A patch of helix that mixes greasy side chains with acids and lysines poses an awkward chemical problem: a binder has to cover the hydrocarbon without stranding the neighbouring charges away from water. That was the problem facing a nanobody directed at a DUF86 domain-containing protein from the Bacteroidota/Chlorobiota group.

The target had this sequence: MSKRDDRLLLQDMAEAVDKILRYTEGRSFDQWQGDEFLQDAVIRNFEVIGEACRHLSHALTREHPDIDWGGIRDFRNLLVHEYFGVDATIVWEILSTDLPKLRTRLHELVGR

The nanobody began as: EVQLVESGGGLVQAGGSLRLSCVASGIKYGFIYAAWYRQPPGNERDWVATIGPAIIEYADSVKGRFTVSRDNAKNTLYLQMNSLEPEDTATYYCWDTIRKIWGQGTLVTVSS

Modelled complex:
Amino acid sequence: MSKRDDRLLLQDMAEAVDKILRYTEGRSFDQWQGDEFLQDAVIRNFEVIGEACRHLSHALTREHPDIDWGGIRDFRNLLVHEYFGVDATIVWEILSTDLPKLRTRLHELVGR
Amino acid sequence: EVQLVESGGGLVQAGGSLRLSCVASGIKYGFIYAAWYRQPPGNERDWVATIGPAIIEYADSVKGRFTVSRDNAKNTLYLQMNSLEPEDTATYYCWDTIRKIWGQGTLVTVSS
Repeated sequence: MSKRDDRLLLQDMAEAVDKILRYTEGRSFDQWQGDEFLQDAVIRNFEVIGEACRHLSHALTREHPDIDWGGIRDFRNLLVHEYFGVDATIVWEILSTDLPKLRTRLHELVGR
Repeated sequence: EVQLVESGGGLVQAGGSLRLSCVASGIKYGFIYAAWYRQPPGNERDWVATIGPAIIEYADSVKGRFTVSRDNAKNTLYLQMNSLEPEDTATYYCWDTIRKIWGQGTLVTVSS
């Protein structure tokens, strides 16, 4: 796990976060809750984020403790294992409040 | 029924450390979006720290001294408190932001 590998993984994460935020821009919760295709597209990108995060070096993750790297991975595991039980409200809360903060930090790490 | 139970509080001398735990029962997904608050005697509850699936944040007054973490295999939220000061004296509460549930609180008293 090299610095170059971390940068590519961070780029994959940043791109997936950008997609989620673009796909959901201008949507209300009611529109989100009723749009099965949007939900599937968002969940797929959360899976990309979590998978890339699993491969990040320990050196990188230790340098940035304000990012809950374990939480990112755990959320992806939740989505893939408990998809039928995952409340759309929980996903919406995360993408609306937490994800924009993650986007900012990832772009800083990639070098903007 | 979901319940949050804090533990680990007690009397400690200034400069000391304590580790608080908050165990959740009856939850499906563990702690996804959660926080610690504290209520000094005779005062309102003040925000201490937030842990989301991606971002961890701290109040300025505890930054660098307190660390929030979680272990969802154990459905437990932690607050490691180092370099404790008398003004940290309070009842500490865990808060589940998604489920909007408070714990019962654990008292921390820091003596000079």

Every structure and outcome here was computed, by predicting the complex and assessing its interface, and none was measured. Residues are numbered sequentially along each chain, without an antibody numbering scheme.

In the starting model, the nanobody's CDR2 loop made backbone hydrogen bonds to the target's Asp66, Asp68, Ile72 and Asp98, while CDR1 and CDR3 lay around the target's Ile90 and Glu93. Each round altered the best design so far, the current lead, and was judged against it.

The first round changed Ile32 to Val in CDR1, and it was predicted to be neutral. Isoleucine had only grazed the target's Leu78, Ile90 and Ile94. Valine settled against the target's Phe75, while the binder's Ile55 lost touch with the target's Leu102, so gain and loss may have cancelled. The starting design remained the current lead.

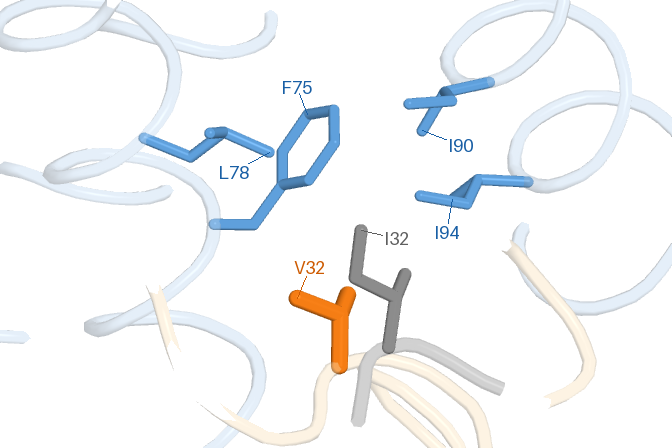
Ile32 to Val, with the old side chain in gray, the new one in orange, and the target's Phe75, Leu78, Ile90 and Ile94 in blue. Each close-up shows one of several predicted models, with close polar atoms joined by dashes; the text counts only contacts that most of the models share.

Round two combined Tyr29 to Trp in CDR1 with Pro53 to Ser in CDR2, and the pair underperformed in silico. Tyrosine had rested on the target's Leu78, Glu82 and Ile90. Proline had lain against the target's Ile94 and Asp98, with a backbone hydrogen bond to Ile72. The variant could not be placed reliably, so its contacts offered no explanation, and it was dropped.

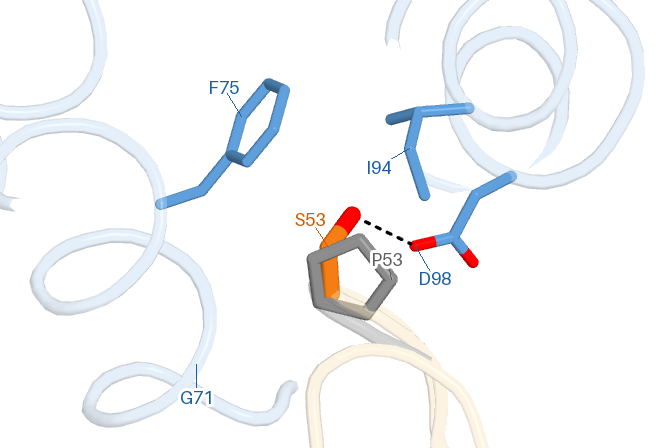
Pro53 to Ser, beside the target's Gly71, Phe75, Ile94 and Asp98.

Round three, Tyr29 to Thr, left predicted binding about where it was. The short threonine held no consistent contact with the target, giving up Leu78, Glu82 and Ile90. Apparently the ring contributed little in this particular design. The current lead stood.

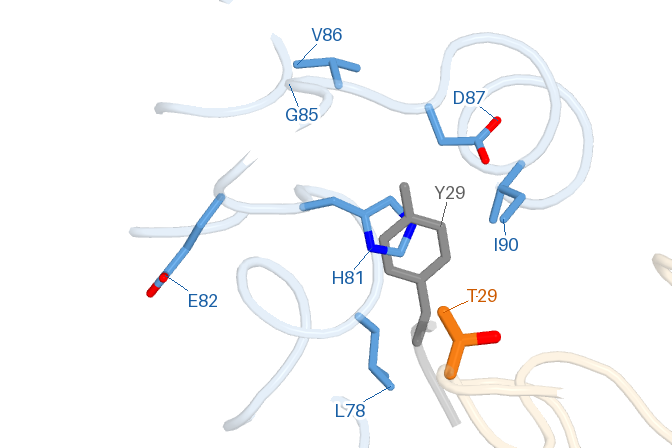
Tyr29 to Thr, with the target's Leu78, Glu82, Val86, Asp87 and Ile90.

In round four, Pro53 to Val was predicted to be neutral. Valine kept the backbone bond to the target's Ile72 and the contact with Ile94, reached Phe75, and exchanged packing against Asp98 for a backbone hydrogen bond to it. These new contacts brought no evident advantage, and the replacement was not kept.

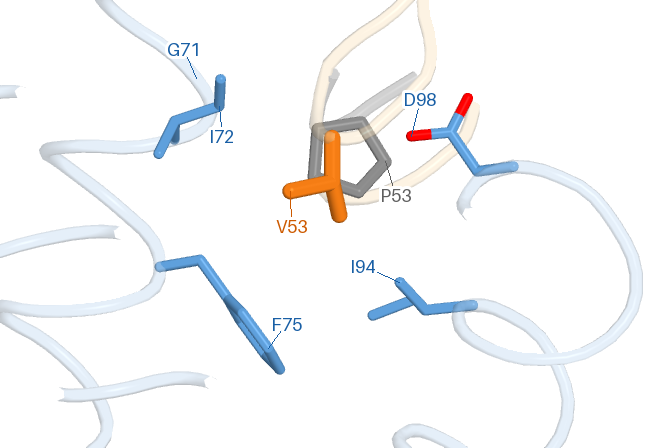
Pro53 to Val, among the target's Ile72, Phe75, Ile94 and Asp98.

Round five tried Pro53 to Ile, which performed on a par with the current lead in silico. Isoleucine retained proline's contacts and added the target's Phe75, and the backbones of binder residues 53 and 55 both gained hydrogen bonds to the target's Asp98. A somewhat larger aliphatic group thus seemed to make little difference, and proline stayed.

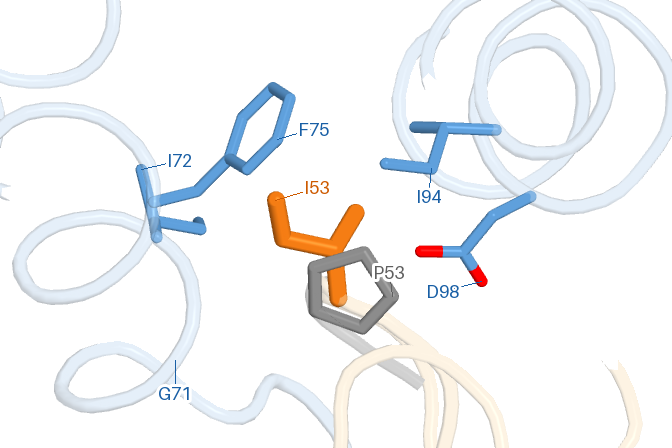
Pro53 to Ile, among the target's Ile72, Phe75, Ile94 and Asp98.

Round six made Tyr29 to Trp alone, and it was predicted to be neutral. The pose was too uncertain to tell whether tryptophan took over tyrosine's contacts, and it was not adopted. The result tentatively suggested that the loss in round two had come from the serine, or from the two replacements together.

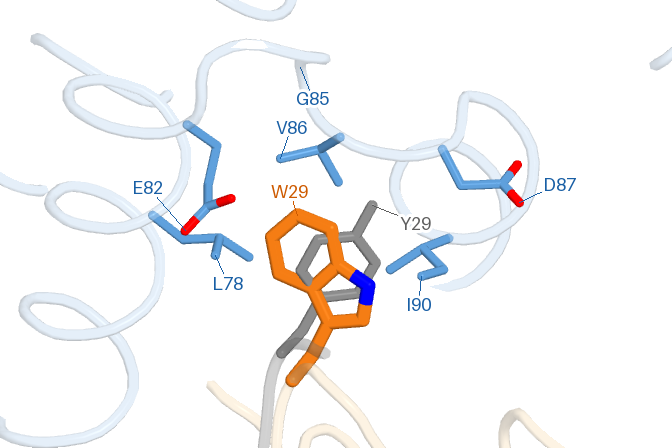
Tyr29 to Trp, near the target's Leu78, Glu82, Val86, Asp87 and Ile90.

Round seven changed Pro53 to Tyr, and this was predicted to strengthen binding greatly. Proline's backbone bond to the target's Ile72 disappeared, but the ring now lay against Phe46, Ile72, Phe75 and Leu99 as well as Ile94 and Asp98. The backbones of the binder's Tyr53 and Ile55 also hydrogen-bonded to the target's Asp98.

Isoleucine had made those same hydrogen bonds and touched the target's Phe75 without benefit, so the likelier explanation was reach. A long aromatic side chain could fill a hydrophobic pocket between the target's helices, extending to Phe46 and Leu99, where valine and isoleucine had stopped short. This design became the current lead.

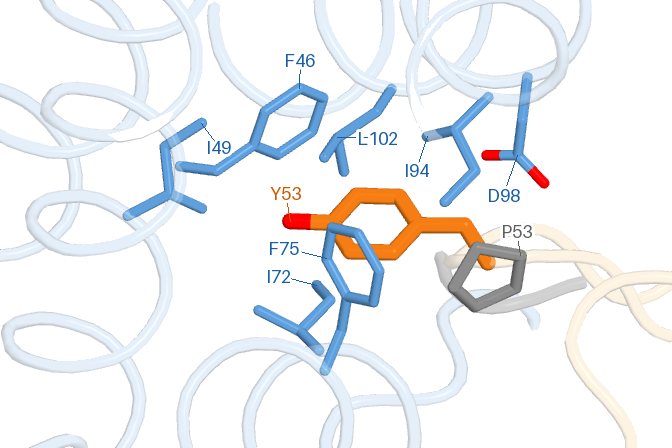
Pro53 to Tyr, with the target's Phe46, Ile49, Ile72, Phe75, Ile94, Asp98 and Leu102.

Round eight paired Tyr29 to Asn with Tyr53 to Phe, and it underperformed by a wide margin in silico. Asparagine kept the target's Leu78 but lost Glu82 and Ile90. Phenylalanine, which lacks only tyrosine's hydroxyl, stayed in the pocket but no longer met the target's Leu99. Either loss could have mattered, so this did not establish a need for the hydroxyl. Both tyrosines were retained.

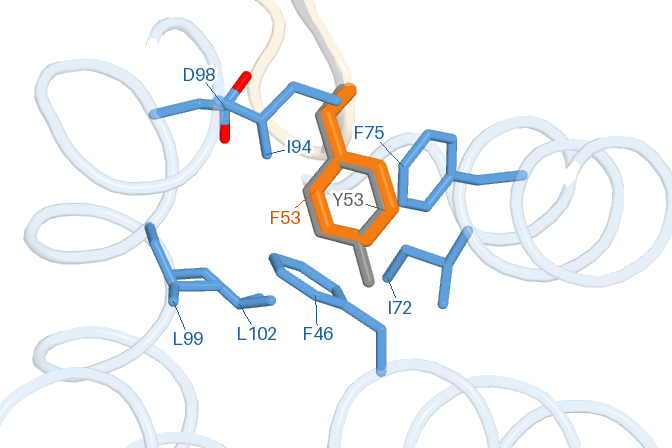
Tyr53 to Phe, with the target's Phe46, Ile72, Phe75, Ile94, Asp98 and Leu99.

In round nine, Glu57 to Met in CDR2 was predicted to weaken binding. Glutamate had formed a salt bridge with the target's Lys101, which the uncharged methionine merely brushed, and the binder's Ile55 slipped off the target's Leu102. Losing the charge pair was the plausible cost, and glutamate stayed.

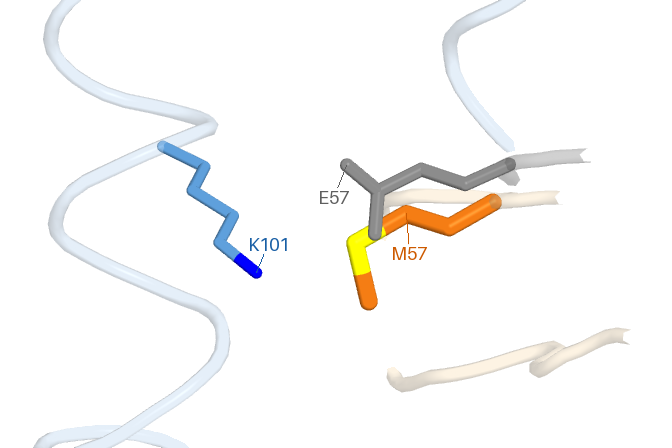
Glu57 to Met, opposite the target's Lys101.

Round ten took Ile55 to Leu, also in CDR2, and the replacement was predicted to be deleterious. Leucine still touched the target's Asp98 and Lys101, but lost Leu102 and the backbone hydrogen bond to Asp98. The binder's Tyr53 also parted from the target's Leu99. Since these side chains are isomers, the position of the branch probably affected how the loop sat. Isoleucine was kept.

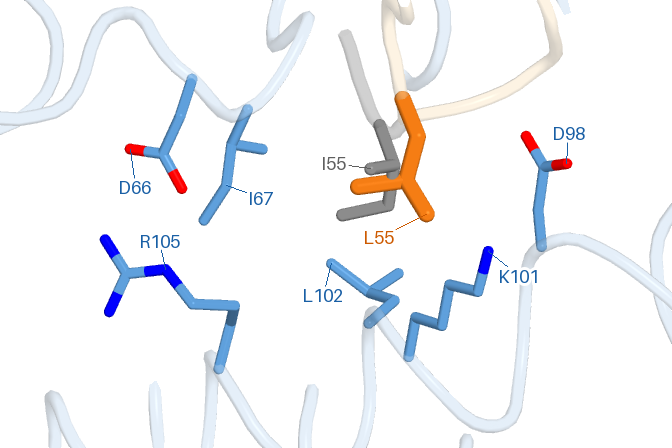
Ile55 to Leu, near the target's Asp98, Lys101, Leu102 and Arg105.

Round eleven joined Tyr53 to Pro with Thr97 to Asp in the binder's CDR3, and together they were predicted to weaken binding sharply. No dependable pose emerged. The pocket-filling ring was gone, and an acid had replaced a threonine that skimmed the target's Glu93, so both lost packing and charge repulsion were possible causes. Neither replacement went forward.

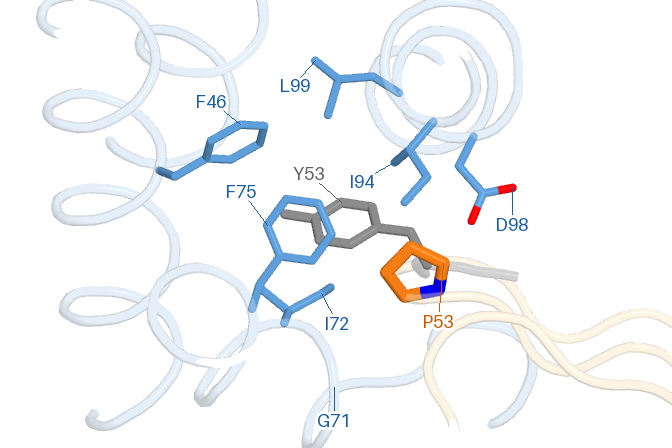
Tyr53 to Pro, with the target's Phe46, Ile72, Phe75, Ile94, Asp98 and Leu99.

Round twelve brought Ala54 to Lys and Ile56 to His, a CDR2 pair predicted to be strongly deleterious. Alanine had nestled against the target's Ile72 and Leu102, its backbone bonded to Asp68 and Asp98. Isoleucine had leaned on the target's Asp68 and paired backbones with Asp66. The variant had no trustworthy placement and was discarded. A long, charged lysine might not have fitted in alanine's space, but histidine could have shared the blame.

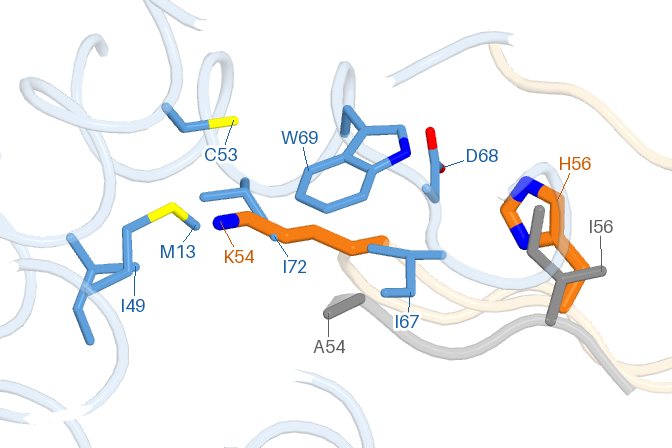
Ala54 to Lys and Ile56 to His, laid onto the earlier design's pose beside the target's Ile49, Ile67, Asp68, Trp69 and Ile72.

In round thirteen, Tyr53 to Pro with Glu57 to Gln underperformed heavily in silico. Proline recovered its backbone bond to the target's Ile72 and touched Phe75 and Ile94, but reached neither Phe46 nor Leu99. Glutamine reduced the salt bridge with the target's Lys101 to a hydrogen bond. Both losses echoed earlier rounds, although their shares could not be separated. The current lead was unchanged.

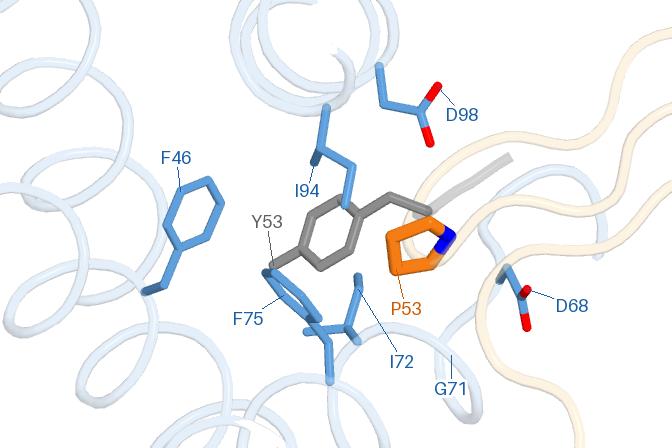
Tyr53 to Pro, with the target's Phe46, Asp68, Ile72, Phe75, Ile94 and Asp98.

Round fourteen changed Ile32 to Arg, and the variant outperformed the current lead in silico. In that lead, isoleucine had contacted the target's Ile90 and Ile94, whereas arginine lay against Phe75 and Ile90. Valine had also reached Phe75, to no advantage in the starting design, so that contact seemed an incomplete explanation. Arginine's long hydrocarbon stem and positive tip may have suited a greasy surface bordered by acids. It was carried forward with Tyr53.

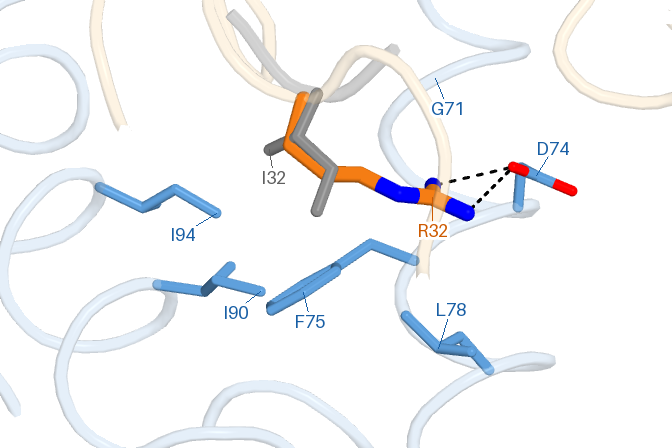
Ile32 to Arg, with the target's Asp74, Phe75, Leu78, Ile90 and Ile94.

Round fifteen made Thr97 to Lys and Arg99 to Asn in the binder's CDR3, and the pair was predicted to be beneficial. Threonine had hardly reached the target's Glu93, while lysine rested on the target's own Thr97. Arginine had grazed the target's Ile90, and asparagine found no lasting partner.

Contacts also shifted elsewhere. The binder's Lys28 gained a salt bridge to the target's Asp87 and a contact with Ile90, and the binder's Tyr29 left the target's Glu82 and hydrogen-bonded to the backbone of Asp87. The binder's Tyr53 and Ile98 stopped packing against the target's Asp98 and Ile90, respectively. The benefit may therefore have been partly indirect, through a reseating of CDR1, and neither replacement could claim it alone. Both entered the current lead.

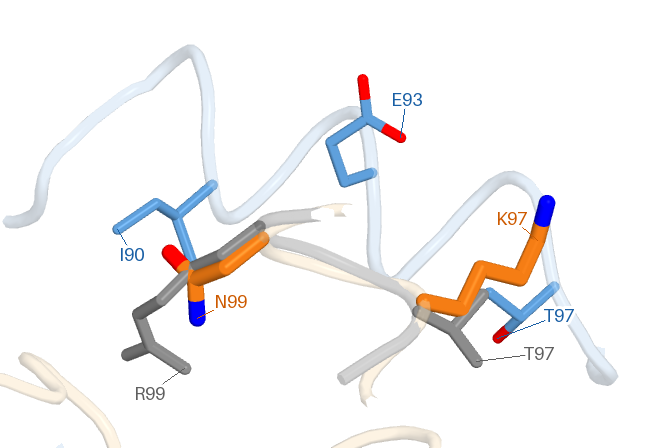
The binder's Thr97 to Lys and Arg99 to Asn, facing the target's Ile90, Glu93 and Thr97.

In round sixteen, Tyr29 to His was predicted to weaken binding. The smaller ring kept the target's Leu78 and Ile90 but lost Val86 and Asp87, including the hydrogen bond. The binder's Lys28 let go of the target's Asp87 and Ile90, and the binder's Ile98 lost the target's Ile94. A new salt bridge from the binder's Lys97 to the target's Glu93 apparently did not compensate, and tyrosine stayed.

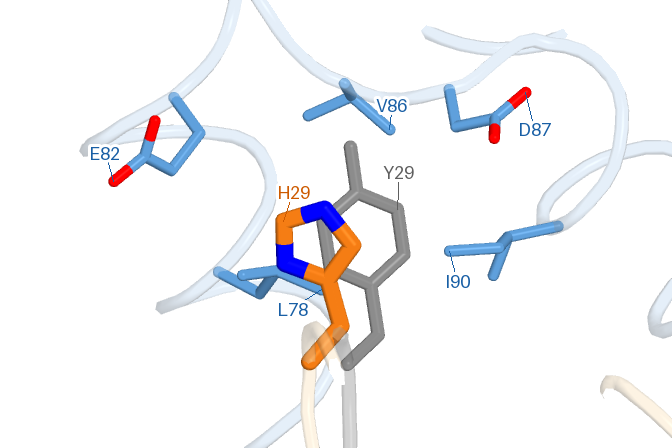
Tyr29 to His, with the target's Leu78, Glu82, Val86, Asp87 and Ile90.

Round seventeen tested Tyr29 to Asn alone, and it was predicted to be strongly deleterious. Like histidine, asparagine held only the target's Leu78 and Ile90, and the binder's Lys28 again lost its contacts. The binder's Arg32 moved from the target's Ile94 to Ile90, while the binder's Tyr53 regained packing with the target's Asp98 and the framework's Asn72 hydrogen-bonded to the target's Asp74.

The contacts did not clearly explain why asparagine fared worse than histidine, though it offered less surface to bury. Because threonine had been tolerated in the starting design, Tyr29 seemed to have become important as the interface around it changed. The replacement was rejected.

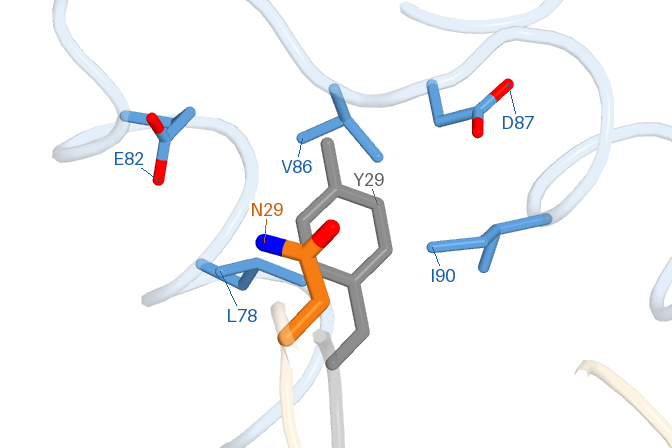
Tyr29 to Asn, with the target's Leu78, Glu82, Val86, Asp87 and Ile90.

The best design overall came from round fifteen and carried Ile32 to Arg, Pro53 to Tyr, Thr97 to Lys and Arg99 to Asn. It far outperformed the starting nanobody in silico, and its interface was modelled with confidence.

Its sequence was: EVQLVESGGGLVQAGGSLRLSCVASGIKYGFRYAAWYRQPPGNERDWVATIGYAIIEYADSVKGRFTVSRDNAKNTLYLQMNSLEPEDTATYYCWDKINKIWGQGTLVTVSS

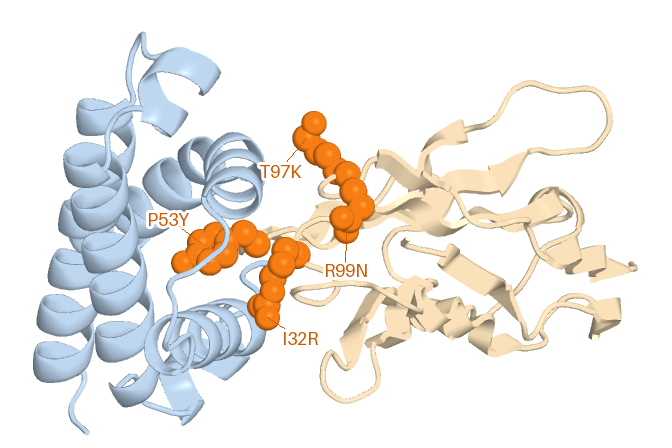
The whole final complex, with the target in pale blue, the binder in pale orange, and the side chains that differ from the start as orange spheres.

So what did this target want from a binder? Above all, the predictions favored tyrosine at binder position 53, filling the pocket lined by the target's Phe46, Ile72, Phe75, Ile94 and Leu99. They favored leaving the next stretch of CDR2 intact: small Ala54 and Ile56 paired with the target's backbone, beta-branched Ile55 against the target's Leu102, and acidic Glu57 opposite the target's Lys101.

Around that core, they favored tyrosine at binder position 29, packing and hydrogen-bonding near the target's Asp87, and arginine at 32, which in the final model combined hydrophobic contact with a salt bridge to the target's Asp74. The binder's Lys97 and Asn99 were supported only as a pair. The binder's Lys28, Arg70 and Lys100 met the target's Asp87, Asp68 and Glu93, respectively, which suggested a preference for positive charge at the rim, although those positions were never varied.

The predictions argued against shorter aliphatic side chains at binder position 53, leucine at 55, removing the charge at 57, and shrinking residue 29 once it had engaged the target's Asp87. More tentatively, they argued against crowding positions 54 and 56 with larger polar side chains.